Tuning a minibinder against a Sphingomonas DUF559 protein

The target is a DUF559 domain-containing protein from Sphingomonas, possibly just one domain of it: MPRVPPEMTRRARELRNHPTDAEIAIWHKVAYFRPRFTRQLVVERFIVDLACREVRLAVEFDGSQHIDSFRDATRTRRLEDLGWTVIRFWNSDVARNPDGVAETILASVVRLRRPTHPHPLPSREGS

The starting design is a 65-residue minibinder: MTFEEKFQALIDKAEREGMAREEFFKGFYDRVLAAIAKGEMTEKEFRRYARRMYRVARRLGILPQ

Predicted starting complex, target first:
Amino acid sequence: MPRVPPEMTRRARELRNHPTDAEIAIWHKVAYFRPRFTRQLVVERFIVDLACREVRLAVEFDGSQHIDSFRDATRTRRLEDLGWTVIRFWNSDVARNPDGVAETILASVVRLRRPTHPHPLPSREGS
Amino acid sequence: MTFEEKFQALIDKAEREGMAREEFFKGFYDRVLAAIAKGEMTEKEFRRYARRMYRVARRLGILPQ
């Protein structure tokens, strides 16, 4: 059975209903891709901004240069322990180059579907 | 037909007649999936085709600015 608490499900729905500009821009470019992406996917206690479950790719959009790097590292480590590959983009980089960000996201899926490729190390993608 | 020829045909149709977002992206993705299944799509090739696909979609108004 899924172990998603009902409050997490409600919170994920609220986030899906109020996307940021970065989320809208990227969603328009990846929404019809296969394997399918999901916005605001609940993984344990985390809500991942954009995910491809089939390859366990987690994509996160960060809105501030003052993001707590310790919290990010802990979150990334836990998601990786659960088998996810995590990539991050600054919202400003999405605004500056939405096509390039979408390209990188989709290329990561293509890479992860190839059975002999190692998973990439987590990184924050920038322009 | 090669992937390149199939994709160019999709672009030509979209440029000539216009195309709904779903039809354009499904067309591109179906062709990509077929190429992957045959082992004929590298990450570098995908990036090149994706750049072209997004450029065309934005130029034709299929994707928002």
């Amino acid at each position: 059975m899924p172990r998603v608490p009902p409050e997490m499900t409600r919170r994920a729905r609220e986030l899906r209903n109020h996307p940021t500009d970065a989320e809208i821009a990227i969603w328009h470019k990846v929404a019809y891709f296969r394997p399918r992406f999901t916005r605001q996917l609940v993984v344990e206690r985390f809500i991942v901004d954009l995910a491809c479950r089939e390859v366990r790719l987690a994509v996160e959009f960060d809105g501030s240069q003052h993001i707590d790097s310790f919290r990010d590292a802990t979150r990334t480590r836990r998601l990786e322990d659960l088998g996810w590959t995590v990539i991050r983009f600054w919202n400003s980089d999405v605004a500056r180059n939405p096509d390039g960000v979408a390209e990188t996201i989709l290329a990561s899926v293509v890479r992860l579907r190839r059975p002999t490729h190692p998973h990439p190390l987590p990184s924050r993608e920038g322009s | 037909m090669t992937f390149e020829e199939k994709f160019q045909a999709l672009i030509d149709k979209a440029e000539r007649e216009g195309m709904a977002r779903e039809e354009f992206f499904k067309g591109f993705y179906d062709r990509v999936l077929a190429a992957i299944a045959k082992g004929e799509m590298t990450e570098k090739e995908f990036r090149r085709y994706a750049r072209r696909m997004y450029r065309v979609a934005r130029r034709l108004g299929i994707l928002p600015q």

The target site joins two stretches. One runs from His28 to Arg34 and includes the aromatic loop residues Tyr32 and Phe33. The other is a helix where nonpolar Ala102, Leu106, Ala107 and Val110 lie between acidic Asp99 and Glu103 at one end and basic Arg111 and Arg113 at the other. The binder meets this surface with its second and third helices.

All structures and outcomes here are computed, not measured. Each variant is made from the best design so far and compared with it, and every mutation is in the binder.

1. Q: What happens with Arg47 to Lys and Arg51 to Gly together? Both helix 3 arginines form salt bridges with the target's Glu103, and Arg47 also touches its Ala107. A: The variant is a poorer predicted binder, with no reliable placement on the target. Disrupted charge pairing or a helix loosened by glycine could be responsible, but the two mutations cannot be judged separately.

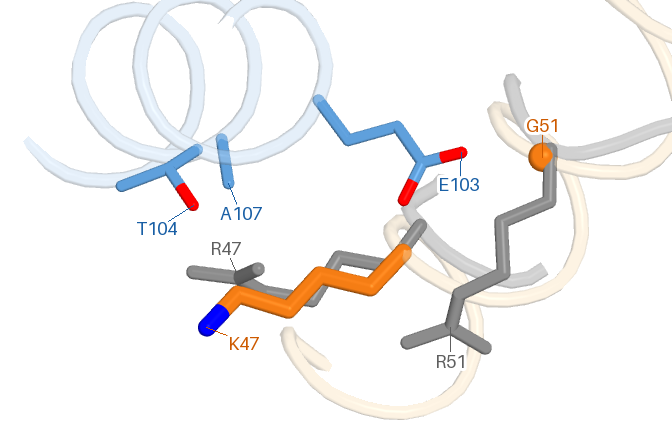
Arg47 to Lys and Arg51 to Gly, with old side chains in gray, new ones in orange, and target Glu103, Thr104 and Ala107 in blue. Each close-up shows one of several predicted models, with close polar atoms joined by dashes; only those that persist from model to model count as bonds in the text.

2. Q: What does Glu43 to Gln do? This helix 3 glutamate rests against target Ala107 and forms a salt bridge with target Arg111. A: The modelled interaction gets weaker, and the pose becomes uncertain. Glutamine is similar in size but neutral, which suggests that the negative charge matters.

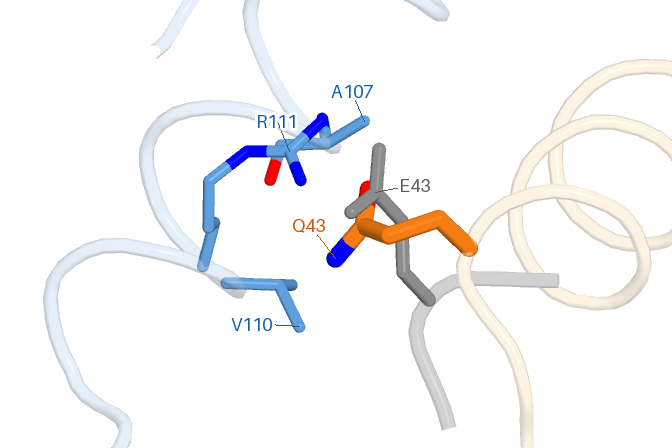
Glu43 to Gln, with target Ala107, Val110 and Arg111.

3. Q: How about Thr42 to Lys, at a loop position that just grazes target Arg114? A: The mutation is predicted to be harmful. No dependable pose emerges, perhaps because the added positive charge is repelled by this arginine-rich end of the site.

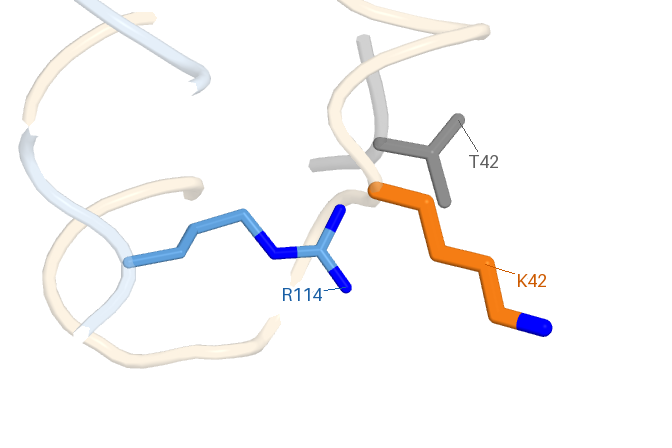
Thr42 to Lys near target Arg114, with the variant overlaid on the earlier pose.

4. Q: How does Arg47 to Phe fare, putting a ring where arginine meets target Glu103 and Ala107? A: It gives a poorer predicted binder whose position is unclear. Phenylalanine cannot form a salt bridge, so it probably makes an unsuitable partner for the target's glutamate.

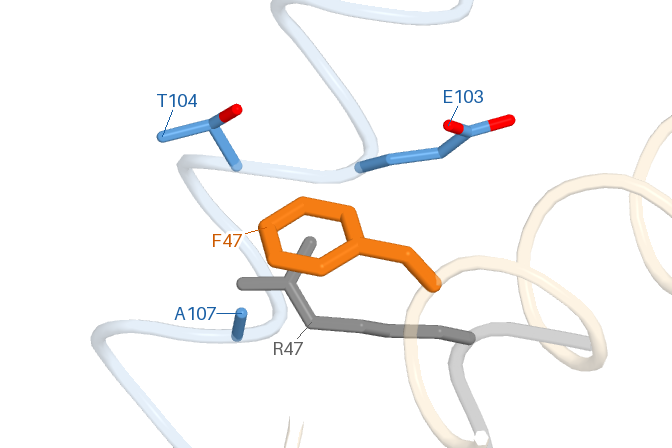
Arg47 to Phe, with target Glu103, Thr104 and Ala107.

5. Q: What follows from Tyr29 to Met? From helix 2, the tyrosine lies against target Tyr32 and Phe33 and hydrogen bonds to the backbone of target Lys29. A: The modelled interaction weakens, leaving no trustworthy pose. Methionine lacks both the ring and the hydroxyl, and either loss could matter.

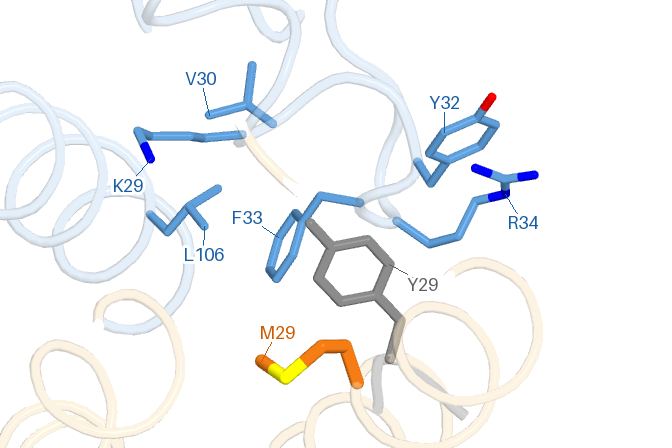
Tyr29 to Met overlaid on the earlier pose, with target Lys29, Tyr32, Phe33 and Leu106.

6. Q: And Phe25 to Ile, where a helix 2 ring leans on target Tyr32? A: This is predicted to be harmful, and the binder cannot be placed with confidence. Shorter, branched isoleucine may be unable to reproduce the contact between rings. The starting design remains the best design so far.

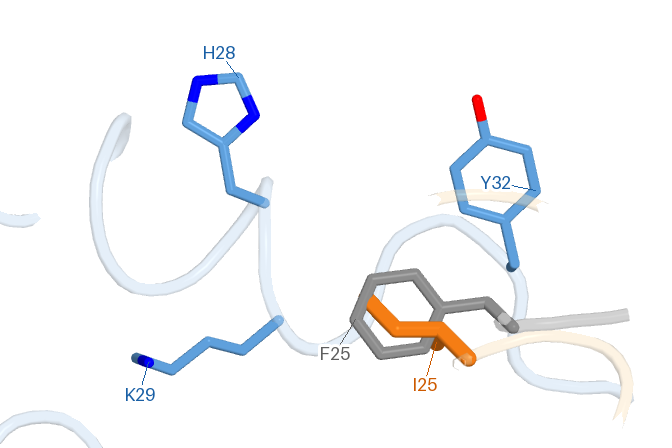
Phe25 to Ile, with target His28, Lys29 and Tyr32.

7. Q: What does Leu33 to Phe do? This helix 2 leucine sits against target Arg34. A: The variant is a better predicted binder, and Phe33 is carried forward. The ring keeps that contact and also reaches target Pro35, although binder Tyr54 loses touch with target Ala102. A broader side chain plausibly covers the target's loop more fully.

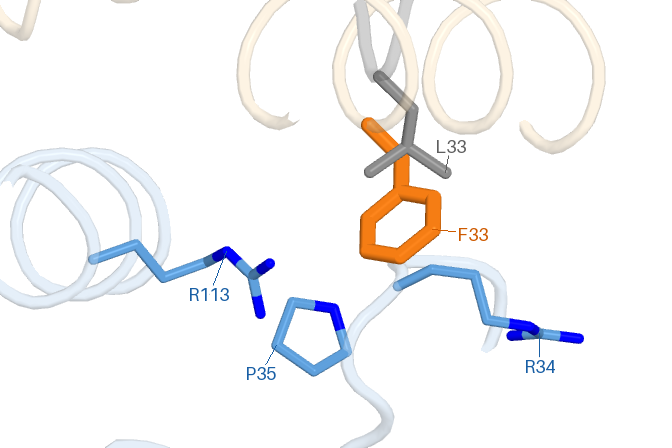
Leu33 to Phe, with target Arg34, Pro35 and Arg113.

8. Q: What about Met53 to Ala, at a helix 3 position with no consistent target contact? A: The modelled interaction gets much weaker, and no reliable pose remains. Interface contacts do not explain this. Methionine may support the packing of the binder's own helices.

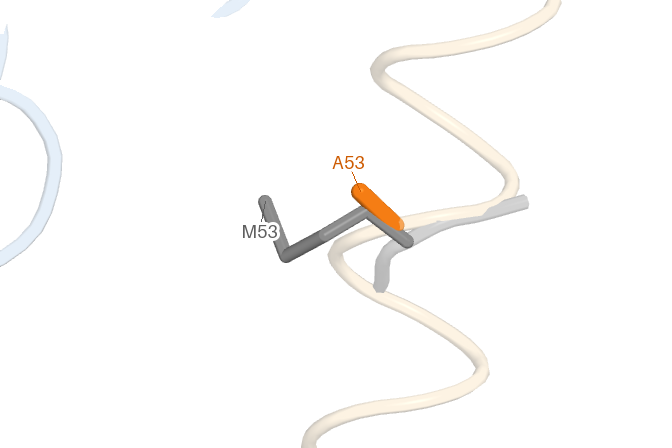
Met53 to Ala, with no target residue close enough to show.

9. Q: How does Ile36 to Gln fare? In the best design so far, this helix 2 isoleucine touches target Val110 and Arg113. A: The result is a far poorer predicted binder with an unresolved pose. A polar amide is probably a bad match for the valine's nonpolar surface.

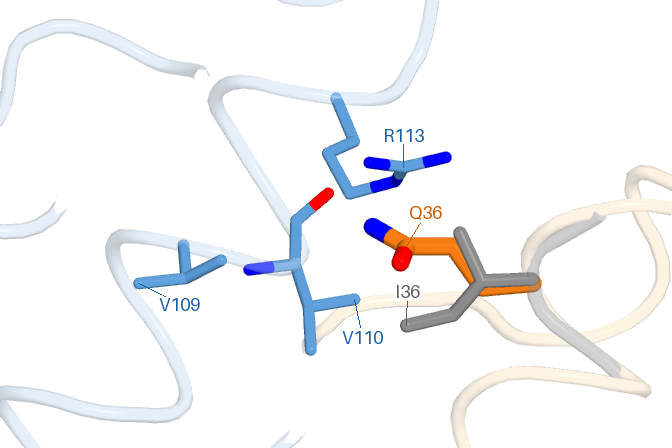
Ile36 to Gln overlaid on the earlier pose, with target Val109, Val110 and Arg113.

10. Q: What does Ile36 to Tyr do at that same contact with target Val110 and Arg113? A: It is predicted to be harmful. The tyrosine meets target Ala107 and Val110, and the binder shifts. New contacts appear, including a hydrogen bond from binder Arg47 to target Thr104, but binder Tyr29 loses its hold on the target's Lys29 backbone, Tyr32 and Leu106. The bulky ring seems to fit only at the expense of contacts elsewhere.

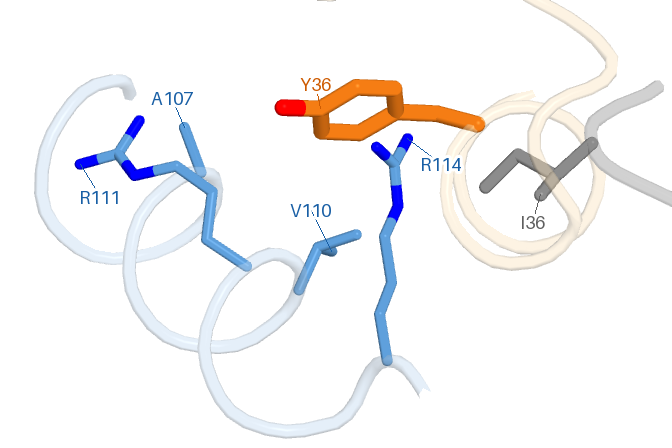
Ile36 to Tyr, with the old binder overlaid on the new pose beside target Ala107, Val110, Arg111 and Arg114.

11. Q: What happens with Arg21 to Glu? At this stage, the helix 2 arginine only brushes target His28. A: The modelled interaction gets much stronger, and Glu21 is kept. Glutamate settles against that histidine and hydrogen bonds to it. Turning a glancing contact into a defined polar one probably accounts for the gain.

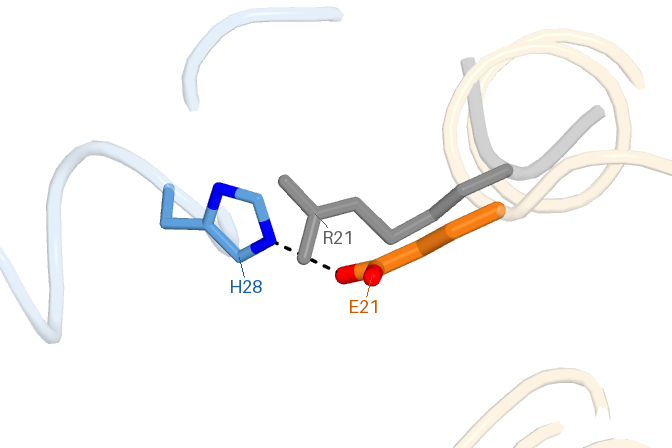
Arg21 to Glu, with target His28.

12. Q: What comes of pairing Ala20 to Ser with Tyr54 to Phe? The loop alanine has no lasting target contact, while the helix 3 tyrosine now rests on target Asp99. A: The pair is predicted to be helpful, and both are carried forward. Ser20 stays off the interface, and Phe54 touches target Lys29, Asp99 and Ala102. Elsewhere, binder Phe25 gains contact with target Tyr32 and binder Arg58 nears the like-charged target Lys29, while a hydrogen bond to target Tyr32 and contacts with target Pro35 and Arg113 disappear. The ring may seat better without its hydroxyl, but neither mutation is tested alone.

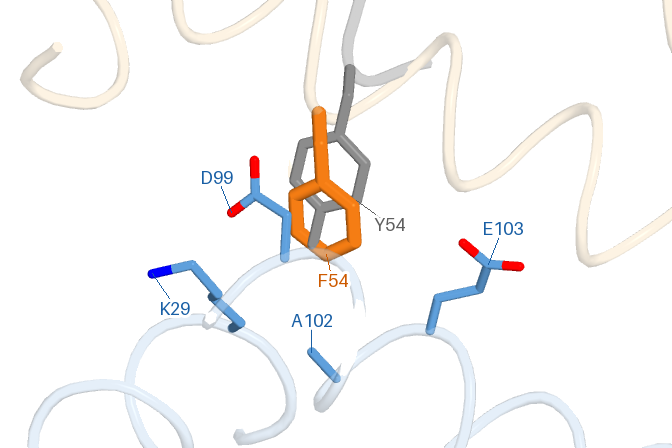
Tyr54 to Phe, with target Lys29, Asp99, Ala102 and Glu103.

13. Q: How do Phe25 to Gln and Glu43 to Gln behave together? The phenylalanine contacts target Lys29 and Tyr32, and the glutamate touches target Ala107 and pairs with target Arg111. A: This is a much poorer predicted binder, without a credible pose. Giving up both aromatic packing and a salt bridge is the likely cause, in line with the earlier variants at these positions, though each mutation's share is unknown.

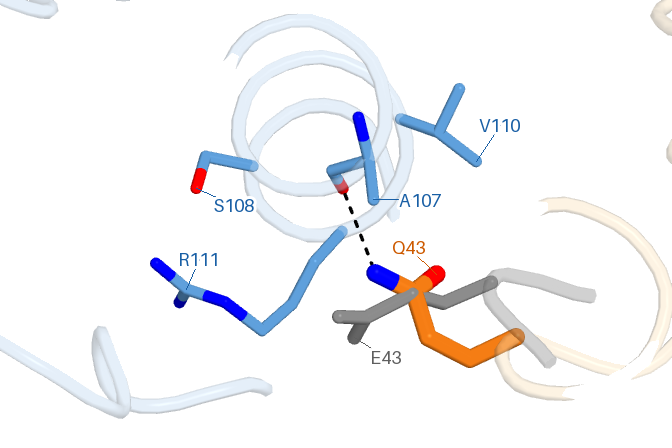
Glu43 to Gln, with target Ala107, Ser108, Val110 and Arg111.

14. Q: What about Ile36 to Leu, with the isoleucine now touching just target Val110? A: The mutation is predicted to be harmless, but brings no clear gain and is not kept. Leucine contacts target Val110 and Arg113. Taken with the glutamine and tyrosine results, this suggests that the position suits a medium-sized aliphatic side chain.

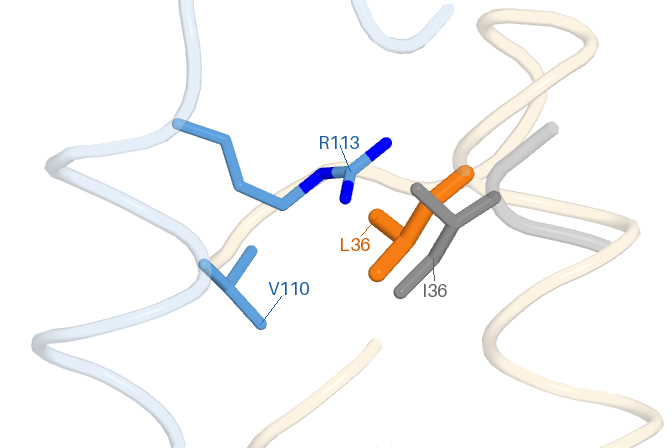
Ile36 to Leu, with target Val110 and Arg113.

15. Q: What does Ala34 to Glu do, at a helix 2 position that makes no regular contact with the target? A: The modelled interaction is essentially unchanged, and alanine stays. Glutamate does not engage the target either, and probably faces solvent.

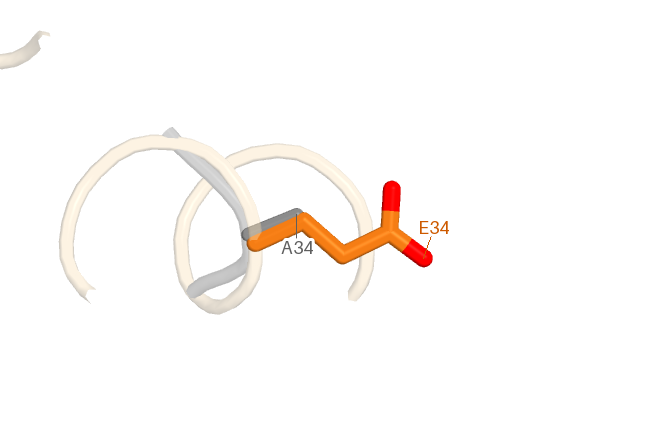
Ala34 to Glu, with no target residue near enough to draw.

16. Q: How does Lys13 to Glu fare, reversing a helix 1 charge that lies outside the interface? A: The variant is about as good a predicted binder, and lysine is retained. The new side chain also finds no target partner, which likely explains the tolerance.

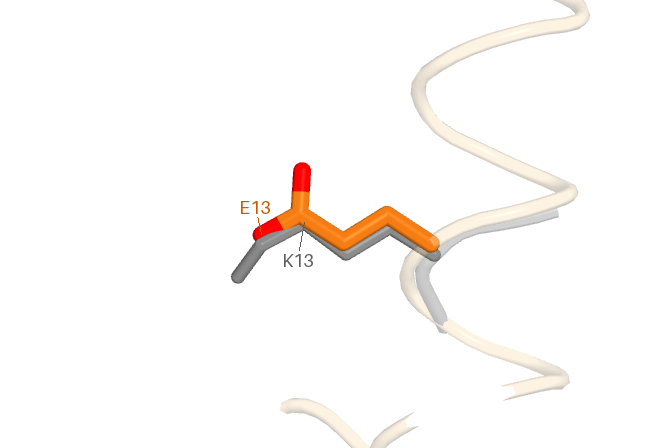
Lys13 to Glu, with no target residue within drawing range.

17. Q: What happens with Glu21 to Lys, replacing the glutamate that hydrogen bonds to target His28? A: The swap is predicted to be harmless, and Glu21 stays. Lysine also hydrogen bonds to the histidine. Since opposite charges do about equally well, the earlier gain probably reflects that bond, or the removal of arginine, more than negative charge.

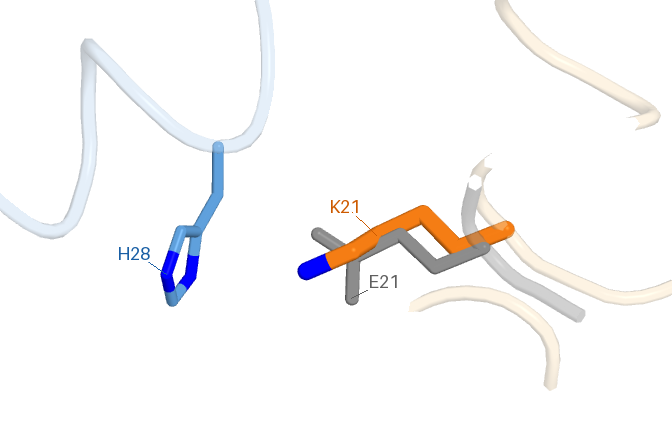
Glu21 to Lys, with target His28.

The best design overall carries Ala20 to Ser, Arg21 to Glu, Leu33 to Phe and Tyr54 to Phe. It is a far better predicted binder than the start, with a confidently modelled interface.

Its sequence is: MTFEEKFQALIDKAEREGMSEEEFFKGFYDRVFAAIAKGEMTEKEFRRYARRMFRVARRLGILPQ

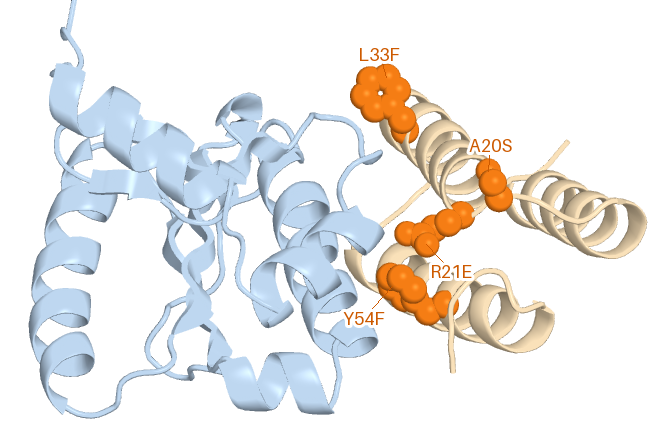
The whole final complex, with the target in pale blue, the binder in pale orange, and side chains that differ from the start as orange spheres.

What does this target want from a binder? Along binder helix 2, the predictions favor Glu or Lys at position 21 to hydrogen bond with target His28. They also favor aromatic rings facing the target's loop: Phe25 against target Tyr32, Tyr29 against target Tyr32 and Phe33 with a hydrogen bond to the target's Lys29 backbone, and Phe at position 33 against target Arg34. Position 36 does best with Ile or Leu on target Val110.

Along helix 3, the predictions favor complementary charges, with Glu43 opposite target Arg111, and Arg47 and Arg51 opposite target Glu103. Phe54 is favored too, at least alongside Ser20. Binder Phe46 covers the target's nonpolar patch and binder Arg58 pairs with target Asp99, though no variant tests either.

The predictions argue against removing the charges at 43 and 47, replacing the rings at 25 and 29, putting lysine at 42, or making 36 polar or bulky. They also favor keeping Met53, which appears to matter even without a steady contact on the target.